Swapping side chains on a nanobody against a Tlp homolog

A helical surface rich in lysine, glutamate and asparagine poses an awkward chemical problem. Those side chains are comfortable in water, and a binder has to repay the cost of covering them, with only scattered nonpolar residues in between. That is the situation on this target, the protein Tlp homolog from Eubacteriales (the sequence may be one domain of it).

Target sequence: MDINMKQTKNPDNRVAEEERVKTKINKTMHNAEVANEILEKTNDDLLKKRLIEKNSRRQDAVRKMKEEIDEDKT

Starting nanobody (VHH): QVQLQESGGGLEQPGGSLRLSCATSGVTSGINNIGWYRQAPGKQRELVATFTFRVIPKYADFVEGRFTISRDNAKNTVYLQMNGLRPEDTAVYYCHAERWNPSRYSFDDYWGQGTQVTVSS

Here is the predicted structure of the unmutated complex.
Amino acid sequence: MDINMKQTKNPDNRVAEEERVKTKINKTMHNAEVANEILEKTNDDLLKKRLIEKNSRRQDAVRKMKEEIDEDKT
Amino acid sequence: QVQLQESGGGLEQPGGSLRLSCATSGVTSGINNIGWYRQAPGKQRELVATFTFRVIPKYADFVEGRFTISRDNAKNTVYLQMNGLRPEDTAVYYCHAERWNPSRYSFDDYWGQGTQVTVSS
């Protein structure tokens, strides 16, 4: 299902968006943990490099998503 | 739920070396950061080195290549190898873990009790 990019005028979009961000953080953290488990067990250097790069992007994404949640609470 | 136990601190001369250890126990799934902070008397606690997503090392600028963070997964232990020690490295060193709690959608912080490092000329 494509993400709905349109804002609605009437609902509290802030609450709905915060829940989507939290869900995305959960999925991102799960995927990062799966990658960490593979990294700890593999001897494949190319796979290691790709997983490290993916987890670096995941770290950046989580950092940004945390900032969005924190902005709503300041 | 995450328990952290530091060891390895002590007294050293400038230029000396120490290796700090942080043993982890309890619920360790979901740890996204684990590493070391330090606090000198009268100063705020500051980052020294951390593993992000348990595998990507990050260092504070003042480390200048002198410290190395590493881990031993079989022992659930994270290490800080400190070389080229300076008097300004004198501080209590704390192990820190950040764990994502998916039920609360929040990051929980866990701290050890700290280990003293003293570098005197």

Every structure and outcome here is computed, by comparing predicted interfaces, and none is measured. Numbering runs sequentially along each chain, with no antibody scheme. Each round makes its swaps in the parent, meaning the best binder so far.

1. Asn32Val changes a CDR1 residue that rests against target Met29. The predicted outcome for engagement of the target is essentially no change, so the parent stays. Valine keeps that contact, and its backbone hydrogen-bonds to target Gln59. The asparagine amide seems dispensable in this parent.

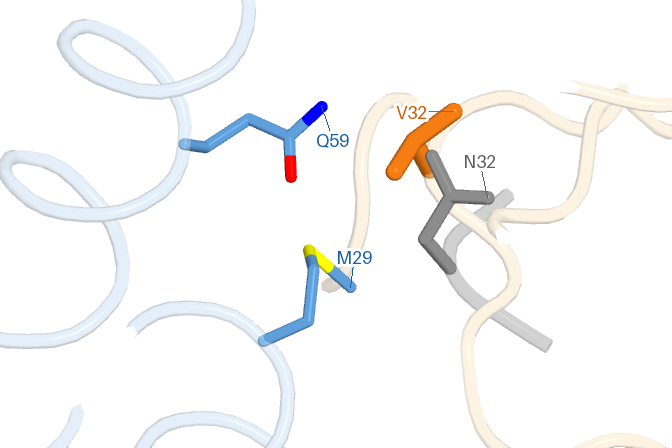
Asn32Val, with the old side chain in gray, the new one in orange, and target Met29 and Gln59 in blue. Each close-up shows one of several predicted models, with close polar atoms joined by dashes; the text follows the consensus of the predictions, so the two can differ.

2. Phe53Tyr+Tyr105Arg+Phe107Lys alters three aromatics. In CDR2, Phe53 lies against target Met29, Ala32, Asn55, Arg58 and Gln59. In CDR3, Tyr105 meets target Lys22 and Asn26, and Phe107 meets target Val62 and Lys66. According to the model, the set decreases binding, and it is dropped. The variant cannot be placed reliably. Added positive charge near target lysines may contribute, though no single swap can be blamed.

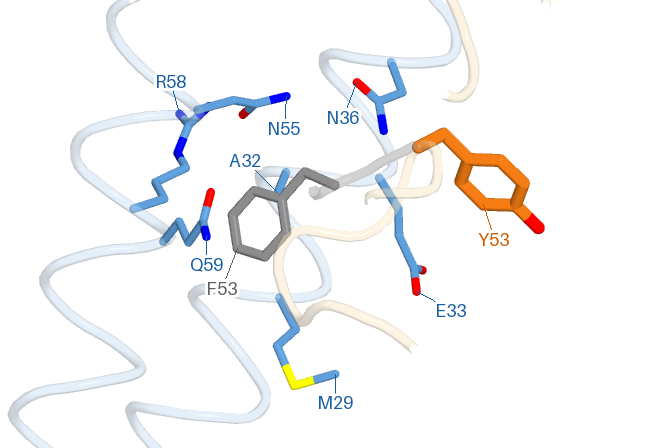
Phe53Tyr among target Met29, Ala32, Asn55 and Gln59.

3. Ser103Gly trims a CDR3 residue with no lasting target contact. If it is applied, binding is expected to stay flat, and the parent is kept. Glycine also stays clear of the target. Binder Arg54 loses its salt bridge to target Glu33, apparently at little cost.

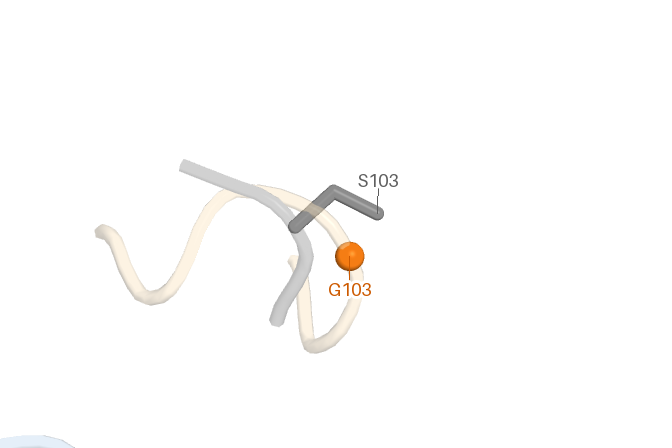
Ser103Gly, with no target residue near enough to draw.

4. Phe53Gln+Arg54Thr+Phe107Ile replaces the rings beside target Met29 and Val62, plus the CDR2 arginine that pairs with target Glu33 and Glu40. The predicted change in binding is a decrease, so the set is discarded. No dependable binding geometry emerges. Lost ring surface and lost charge pairing are both plausible causes.

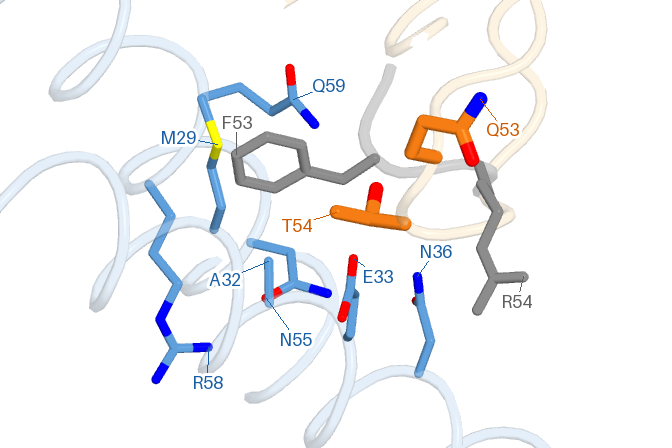
Phe53Gln+Arg54Thr near target Met29, Glu33, Asn36 and Gln59.

5. Phe53Asp+Phe107Arg puts charges where rings touch target Met29 and Ala32, and Val62 and Lys66, respectively. The pair greatly reduces predicted affinity and is not kept. The model finds no convincing placement, possibly because stripping water from charged groups is costly beside nonpolar side chains.

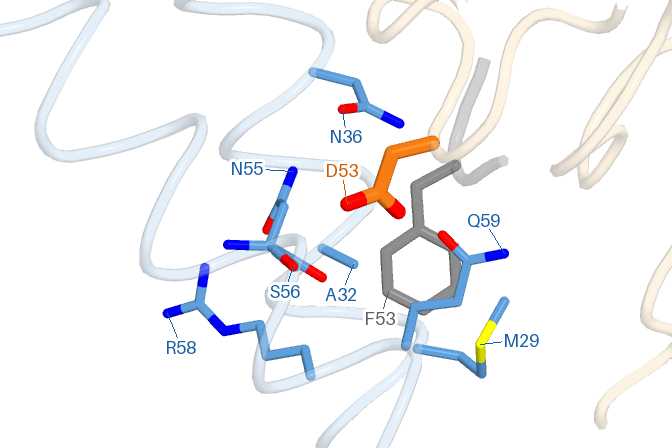
Phe53Asp beside target Met29, Ala32, Asn55 and Arg58.

6. Val55Ile+Tyr105Trp enlarges the CDR2 residue on target Leu39 and the ring on target Lys22 and Asn26. Predicted affinity stays about the same, and the parent stands. Isoleucine only grazes target Asn36 and Leu39, while tryptophan lies against target Glu19 and Lys22. The extra bulk seems to relocate contacts without improving them.

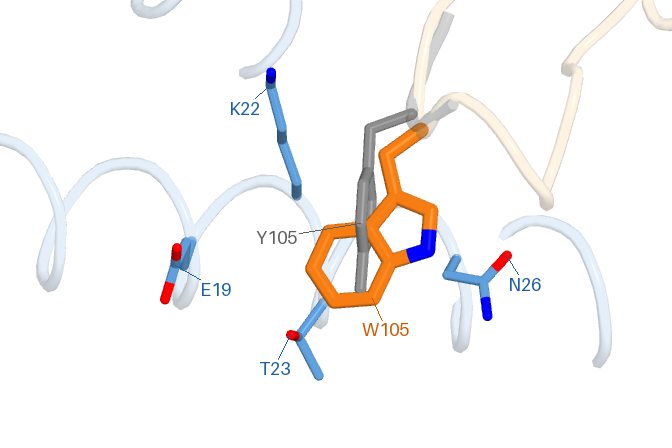
Tyr105Trp with target Glu19, Lys22 and Asn26.

7. Trp100Asp+Phe107Thr changes two CDR3 rings. Trp100 covers target Ile25 and Met29 and hydrogen-bonds to Asn26, while Phe107 sits on target Val62 and Lys66. The computed outcome is a loss of engagement, so neither swap is kept. The complex is too uncertain to read, but small polar groups probably cover this nonpolar stretch poorly.

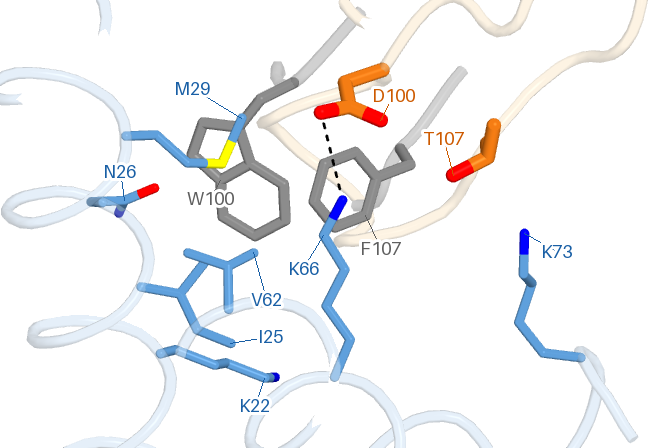
Trp100Asp+Phe107Thr facing target Ile25, Asn26, Met29 and Val62.

8. Thr52Gly+Phe53Leu+Phe107Ala shrinks a CDR2 threonine touching target Gln59, along with the rings by target Met29 and Val62. The model predicts weaker binding, and the parent stays. It settles on no clear arrangement. Since no charge is added, lost side-chain volume or a looser CDR2 is a reasonable guess.

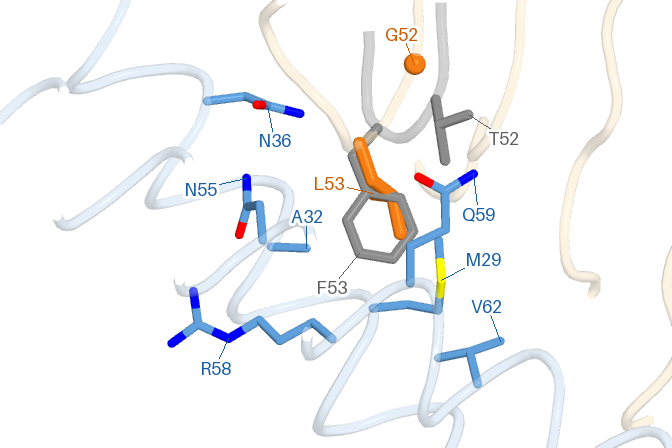
Thr52Gly+Phe53Leu near target Met29, Asn55 and Gln59.

9. Arg54Gln+Tyr105Pro+Phe107Gly replaces the partner of target Glu33 and Glu40 and the rings on target Lys22 and Val62. With these applied, binding is expected to go down, so they are dropped. The variant's position is unresolved, and proline and glycine may reshape CDR3. Every set that replaces binder Phe107 has fared worse so far, which suggests that the ring matters, although none isolates it.

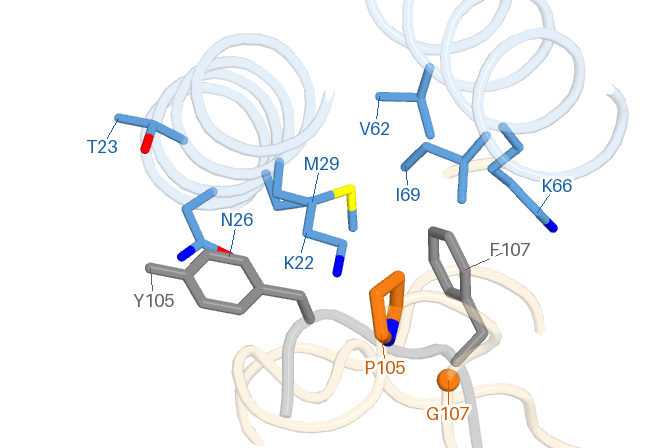
Tyr105Pro+Phe107Gly laid onto the parent's pose, with target Lys22, Asn26, Val62 and Lys66.

10. Ile56Gly removes a CDR2 side chain that touches target Ile52 and Asn55. The computed change in binding is about nil, and the parent is retained. Glycine makes no stable contact, but binder Val55 moves from target Leu39 to Asn55 and Ser56. Target Glu33 trades its salt bridge with binder Arg54 for a backbone hydrogen bond with binder Gly30. These adjustments may offset the missing side chain.

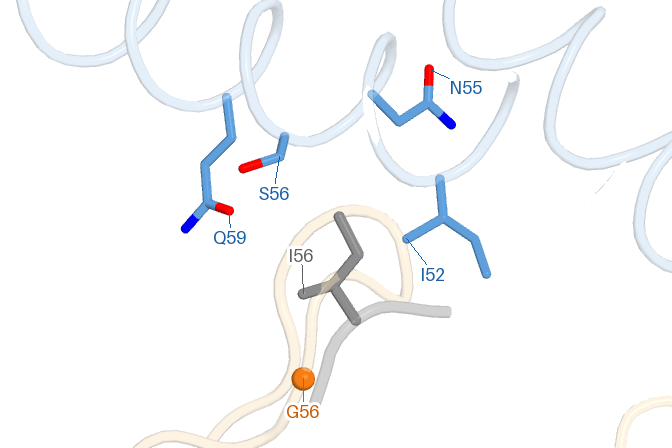
Ile56Gly beside target Ile52, Asn55, Ser56 and Gln59.

11. Phe53Trp+Tyr105Val enlarges the ring lying between target Met29 and Gln59 and shrinks the residue on target Lys22 and Asn26. The pair greatly enhances predicted affinity and becomes the parent. Trp53 lies against target Asn55 and Gln59, hydrogen-bonding to the latter. Val105 touches target Lys22 and Ile25, with a backbone hydrogen bond to Lys66. An indole offers a broad face and a hydrogen-bond donor, which may suit this polar patch, but either swap could drive the gain.

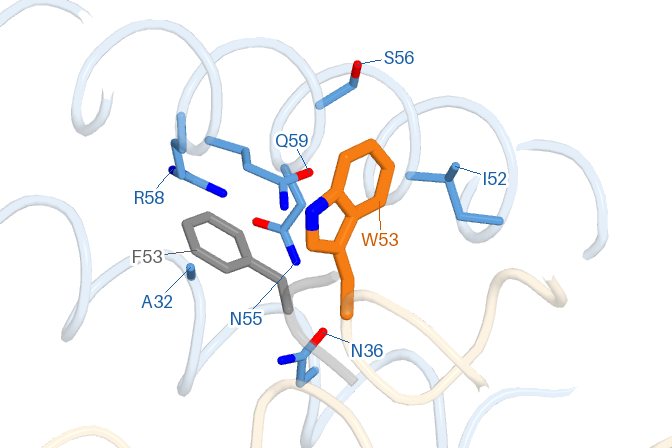
Phe53Trp among target Ile52, Asn55, Ser56 and Gln59.

12. Gly30Phe+Trp100Phe+Val105Tyr changes a CDR1 glycine that skims target Glu33, the indole over target Ile25 and Met29, and the valine on target Lys22 and Ile25. Predicted affinity goes up, and all three carry forward. Phe30 covers target Met29 and Glu33, with a backbone hydrogen bond to Glu33. Phe100 meets target Ile25, Asn26 and Met29, and Tyr105 spans target Lys22, Ile25, Asn26 and Lys66. Binder Trp53 shifts its hydrogen bond to target Ser56, binder Glu98 bonds to target Gln59, and binder Val55 reaches target Glu40. Wider aromatic coverage of the helix is a likely joint explanation.

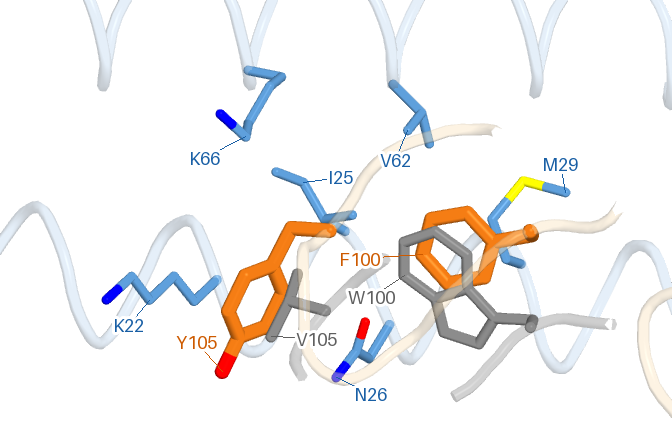
Trp100Phe+Val105Tyr against target Lys22, Ile25, Asn26, Met29 and Lys66.

13. Arg54Tyr replaces the arginine that forms salt bridges with target Glu33 and Glu40 and leans on Asn36. The modelled outcome is a large loss of engagement, so arginine stays. Tyrosine only brushes target Glu40, binder Val55 loses touch with that residue, and binder Trp53 gives up its bond to target Ser56 while gaining contact with Ala32. This lone swap points to charge pairing, which a neutral ring cannot supply.

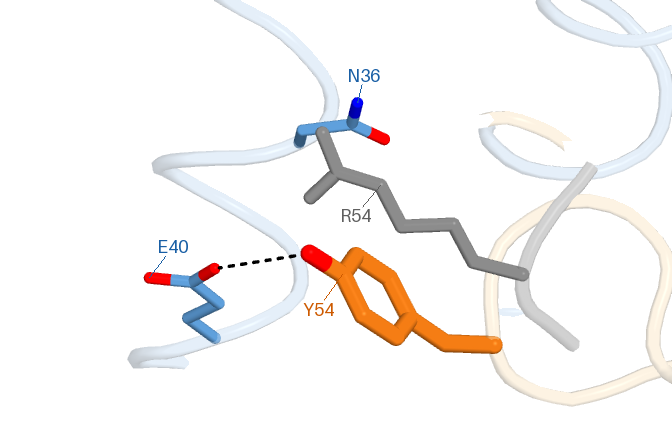
Arg54Tyr with target Asn36 and Glu40, the parent laid onto the new pose.

14. Phe30Trp+Tyr105Glu enlarges the ring on target Met29 and Glu33 and puts an acid in place of the ring spanning target Lys22, Ile25, Asn26 and Lys66. According to the model, binding decreases sharply, and the pair is dropped. No trustworthy placement results. Despite the nearby lysines, glutamate may be a poor cover for target Ile25, or tryptophan may be too bulky at binder position 30.

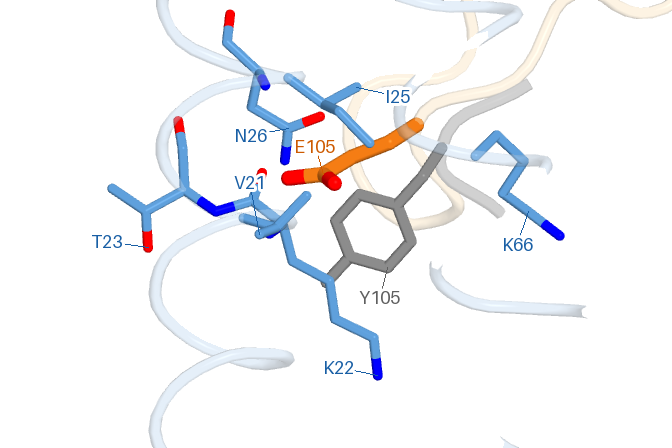
Tyr105Glu laid onto the parent's pose, near target Lys22, Ile25, Asn26 and Lys66.

15. Trp53Phe+Phe100Val shrinks the indole on target Ile52, Asn55, Ser56 and Gln59 and the ring on target Ile25, Asn26 and Met29. If both are applied, predicted binding falls a long way, so the parent stands. Phe53 lacks the hydrogen bond to target Ser56 and the Gln59 contact, and Val100 reaches only target Met29. Binder Tyr105 also loses target Lys66, and binder Phe107 loses target Gln59 and Arg63, suggesting that CDR3 sits less snugly overall.

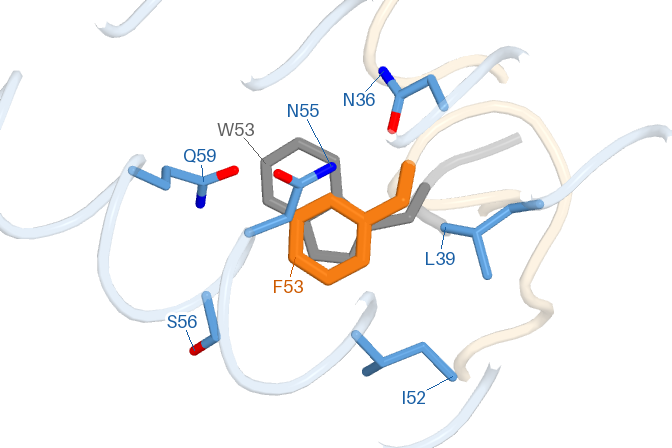
Trp53Phe beside target Ile52, Asn55, Ser56 and Gln59.

16. Trp53Met exchanges that same indole, hydrogen-bonded to target Ser56, for a flexible thioether. The swap is roughly neutral for predicted affinity, and tryptophan is kept. Methionine fits against target Leu39, Ile52, Asn55 and Ser56. Binder Arg54 gains a salt bridge to target Glu37, while binder Glu98 and Phe107 lose target Gln59. Apparently neither the ring nor its hydrogen bond is essential when other contacts compensate.

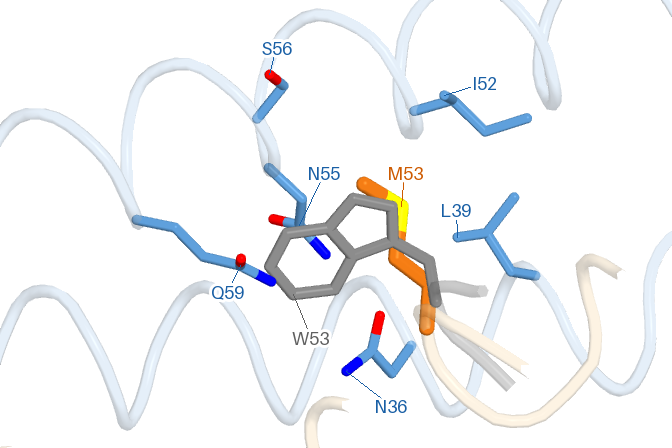
Trp53Met among target Leu39, Ile52, Asn55 and Ser56.

17. Thr52Ile changes a CDR2 residue that has no persistent target contact in this parent. Predicted affinity goes up, and the variant becomes the parent. The isoleucine makes no persistent contact either, so the contacts do not explain the gain. It might help support the loop, but that is conjecture.

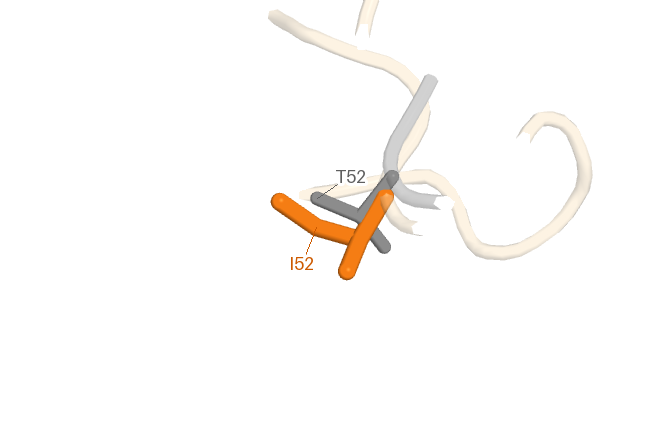
Thr52Ile, with no target residue within drawing distance.

18. Phe30Trp+Arg104Leu+Tyr105Phe alters the ring on target Met29 and Glu33, a CDR3 arginine that grazes target Lys66, and the tyrosine across target Lys22, Ile25, Asn26 and Lys66. The predicted outcome is a large loss, and the set is discarded. Trp30 touches target Met29 and His30 but leaves Glu33, Leu104 still only grazes target Lys66, and Phe105 loses target Asn26. Hydrogen bonds from binder Asn32 to target Asn36 and binder Trp53 to target Ser56 also vanish. Both sets containing Phe30Trp fare badly, hinting at a size limit, but both also change Tyr105.

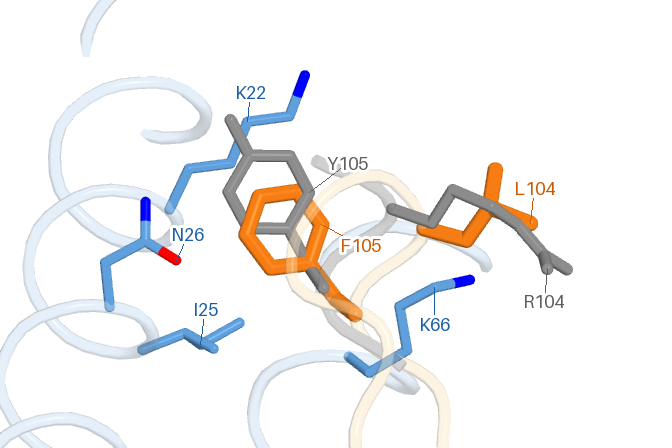
Arg104Leu+Tyr105Phe near target Lys22, Ile25, Asn26 and Lys66.

The best design overall is the parent from round 17, which differs from the start by Gly30Phe+Thr52Ile+Phe53Trp+Trp100Phe. Its interface is modelled with confidence, and its predicted binding is far better than the starting nanobody's.

Final sequence: QVQLQESGGGLEQPGGSLRLSCATSGVTSFINNIGWYRQAPGKQRELVATFIWRVIPKYADFVEGRFTISRDNAKNTVYLQMNGLRPEDTAVYYCHAERFNPSRYSFDDYWGQGTQVTVSS

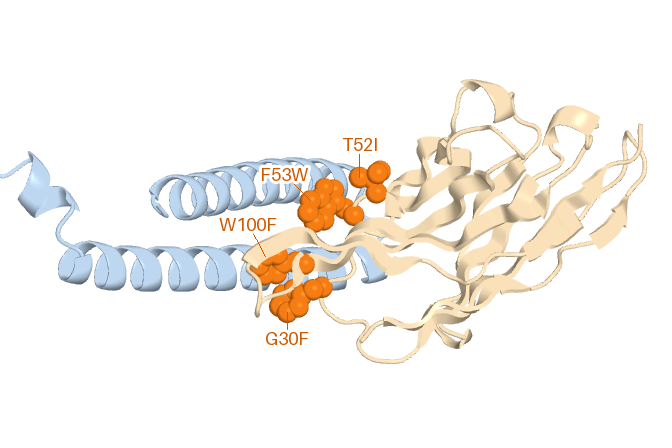
The whole final complex, with the target in pale blue, the binder in pale orange and the side chains that differ from the start as orange spheres.

So what does this target want? The predictions favor aromatic cover for the exposed nonpolar parts of its helices. Binder Phe30, Phe100 and Phe107 gather around target Met29, with Phe107 extending to target Val62, while binder Tyr105 lies across target Ile25 and the neighboring lysines. At binder position 53, they favor a large, mostly nonpolar side chain against target Ile52, Asn55 and Ser56, with tryptophan and methionine about equal. Next door, at binder position 52, isoleucine is preferred to threonine for reasons the contacts do not show.

Around that cover, the predictions favor matched charges. The clearest case is binder Arg54 facing target Glu33 and Glu40. The final model also pairs framework Arg71 with target Glu40 and binder Glu98 with target Arg63, though neither is tested by a swap.

They argue against trading binder Arg54 for tyrosine, putting charged or small residues in place of the rings at 53, 100 and 107, placing a charge at 105, and enlarging position 30 to tryptophan. Apart from the Arg54 result, those warnings come from combined swaps, so each is less certain for any one position.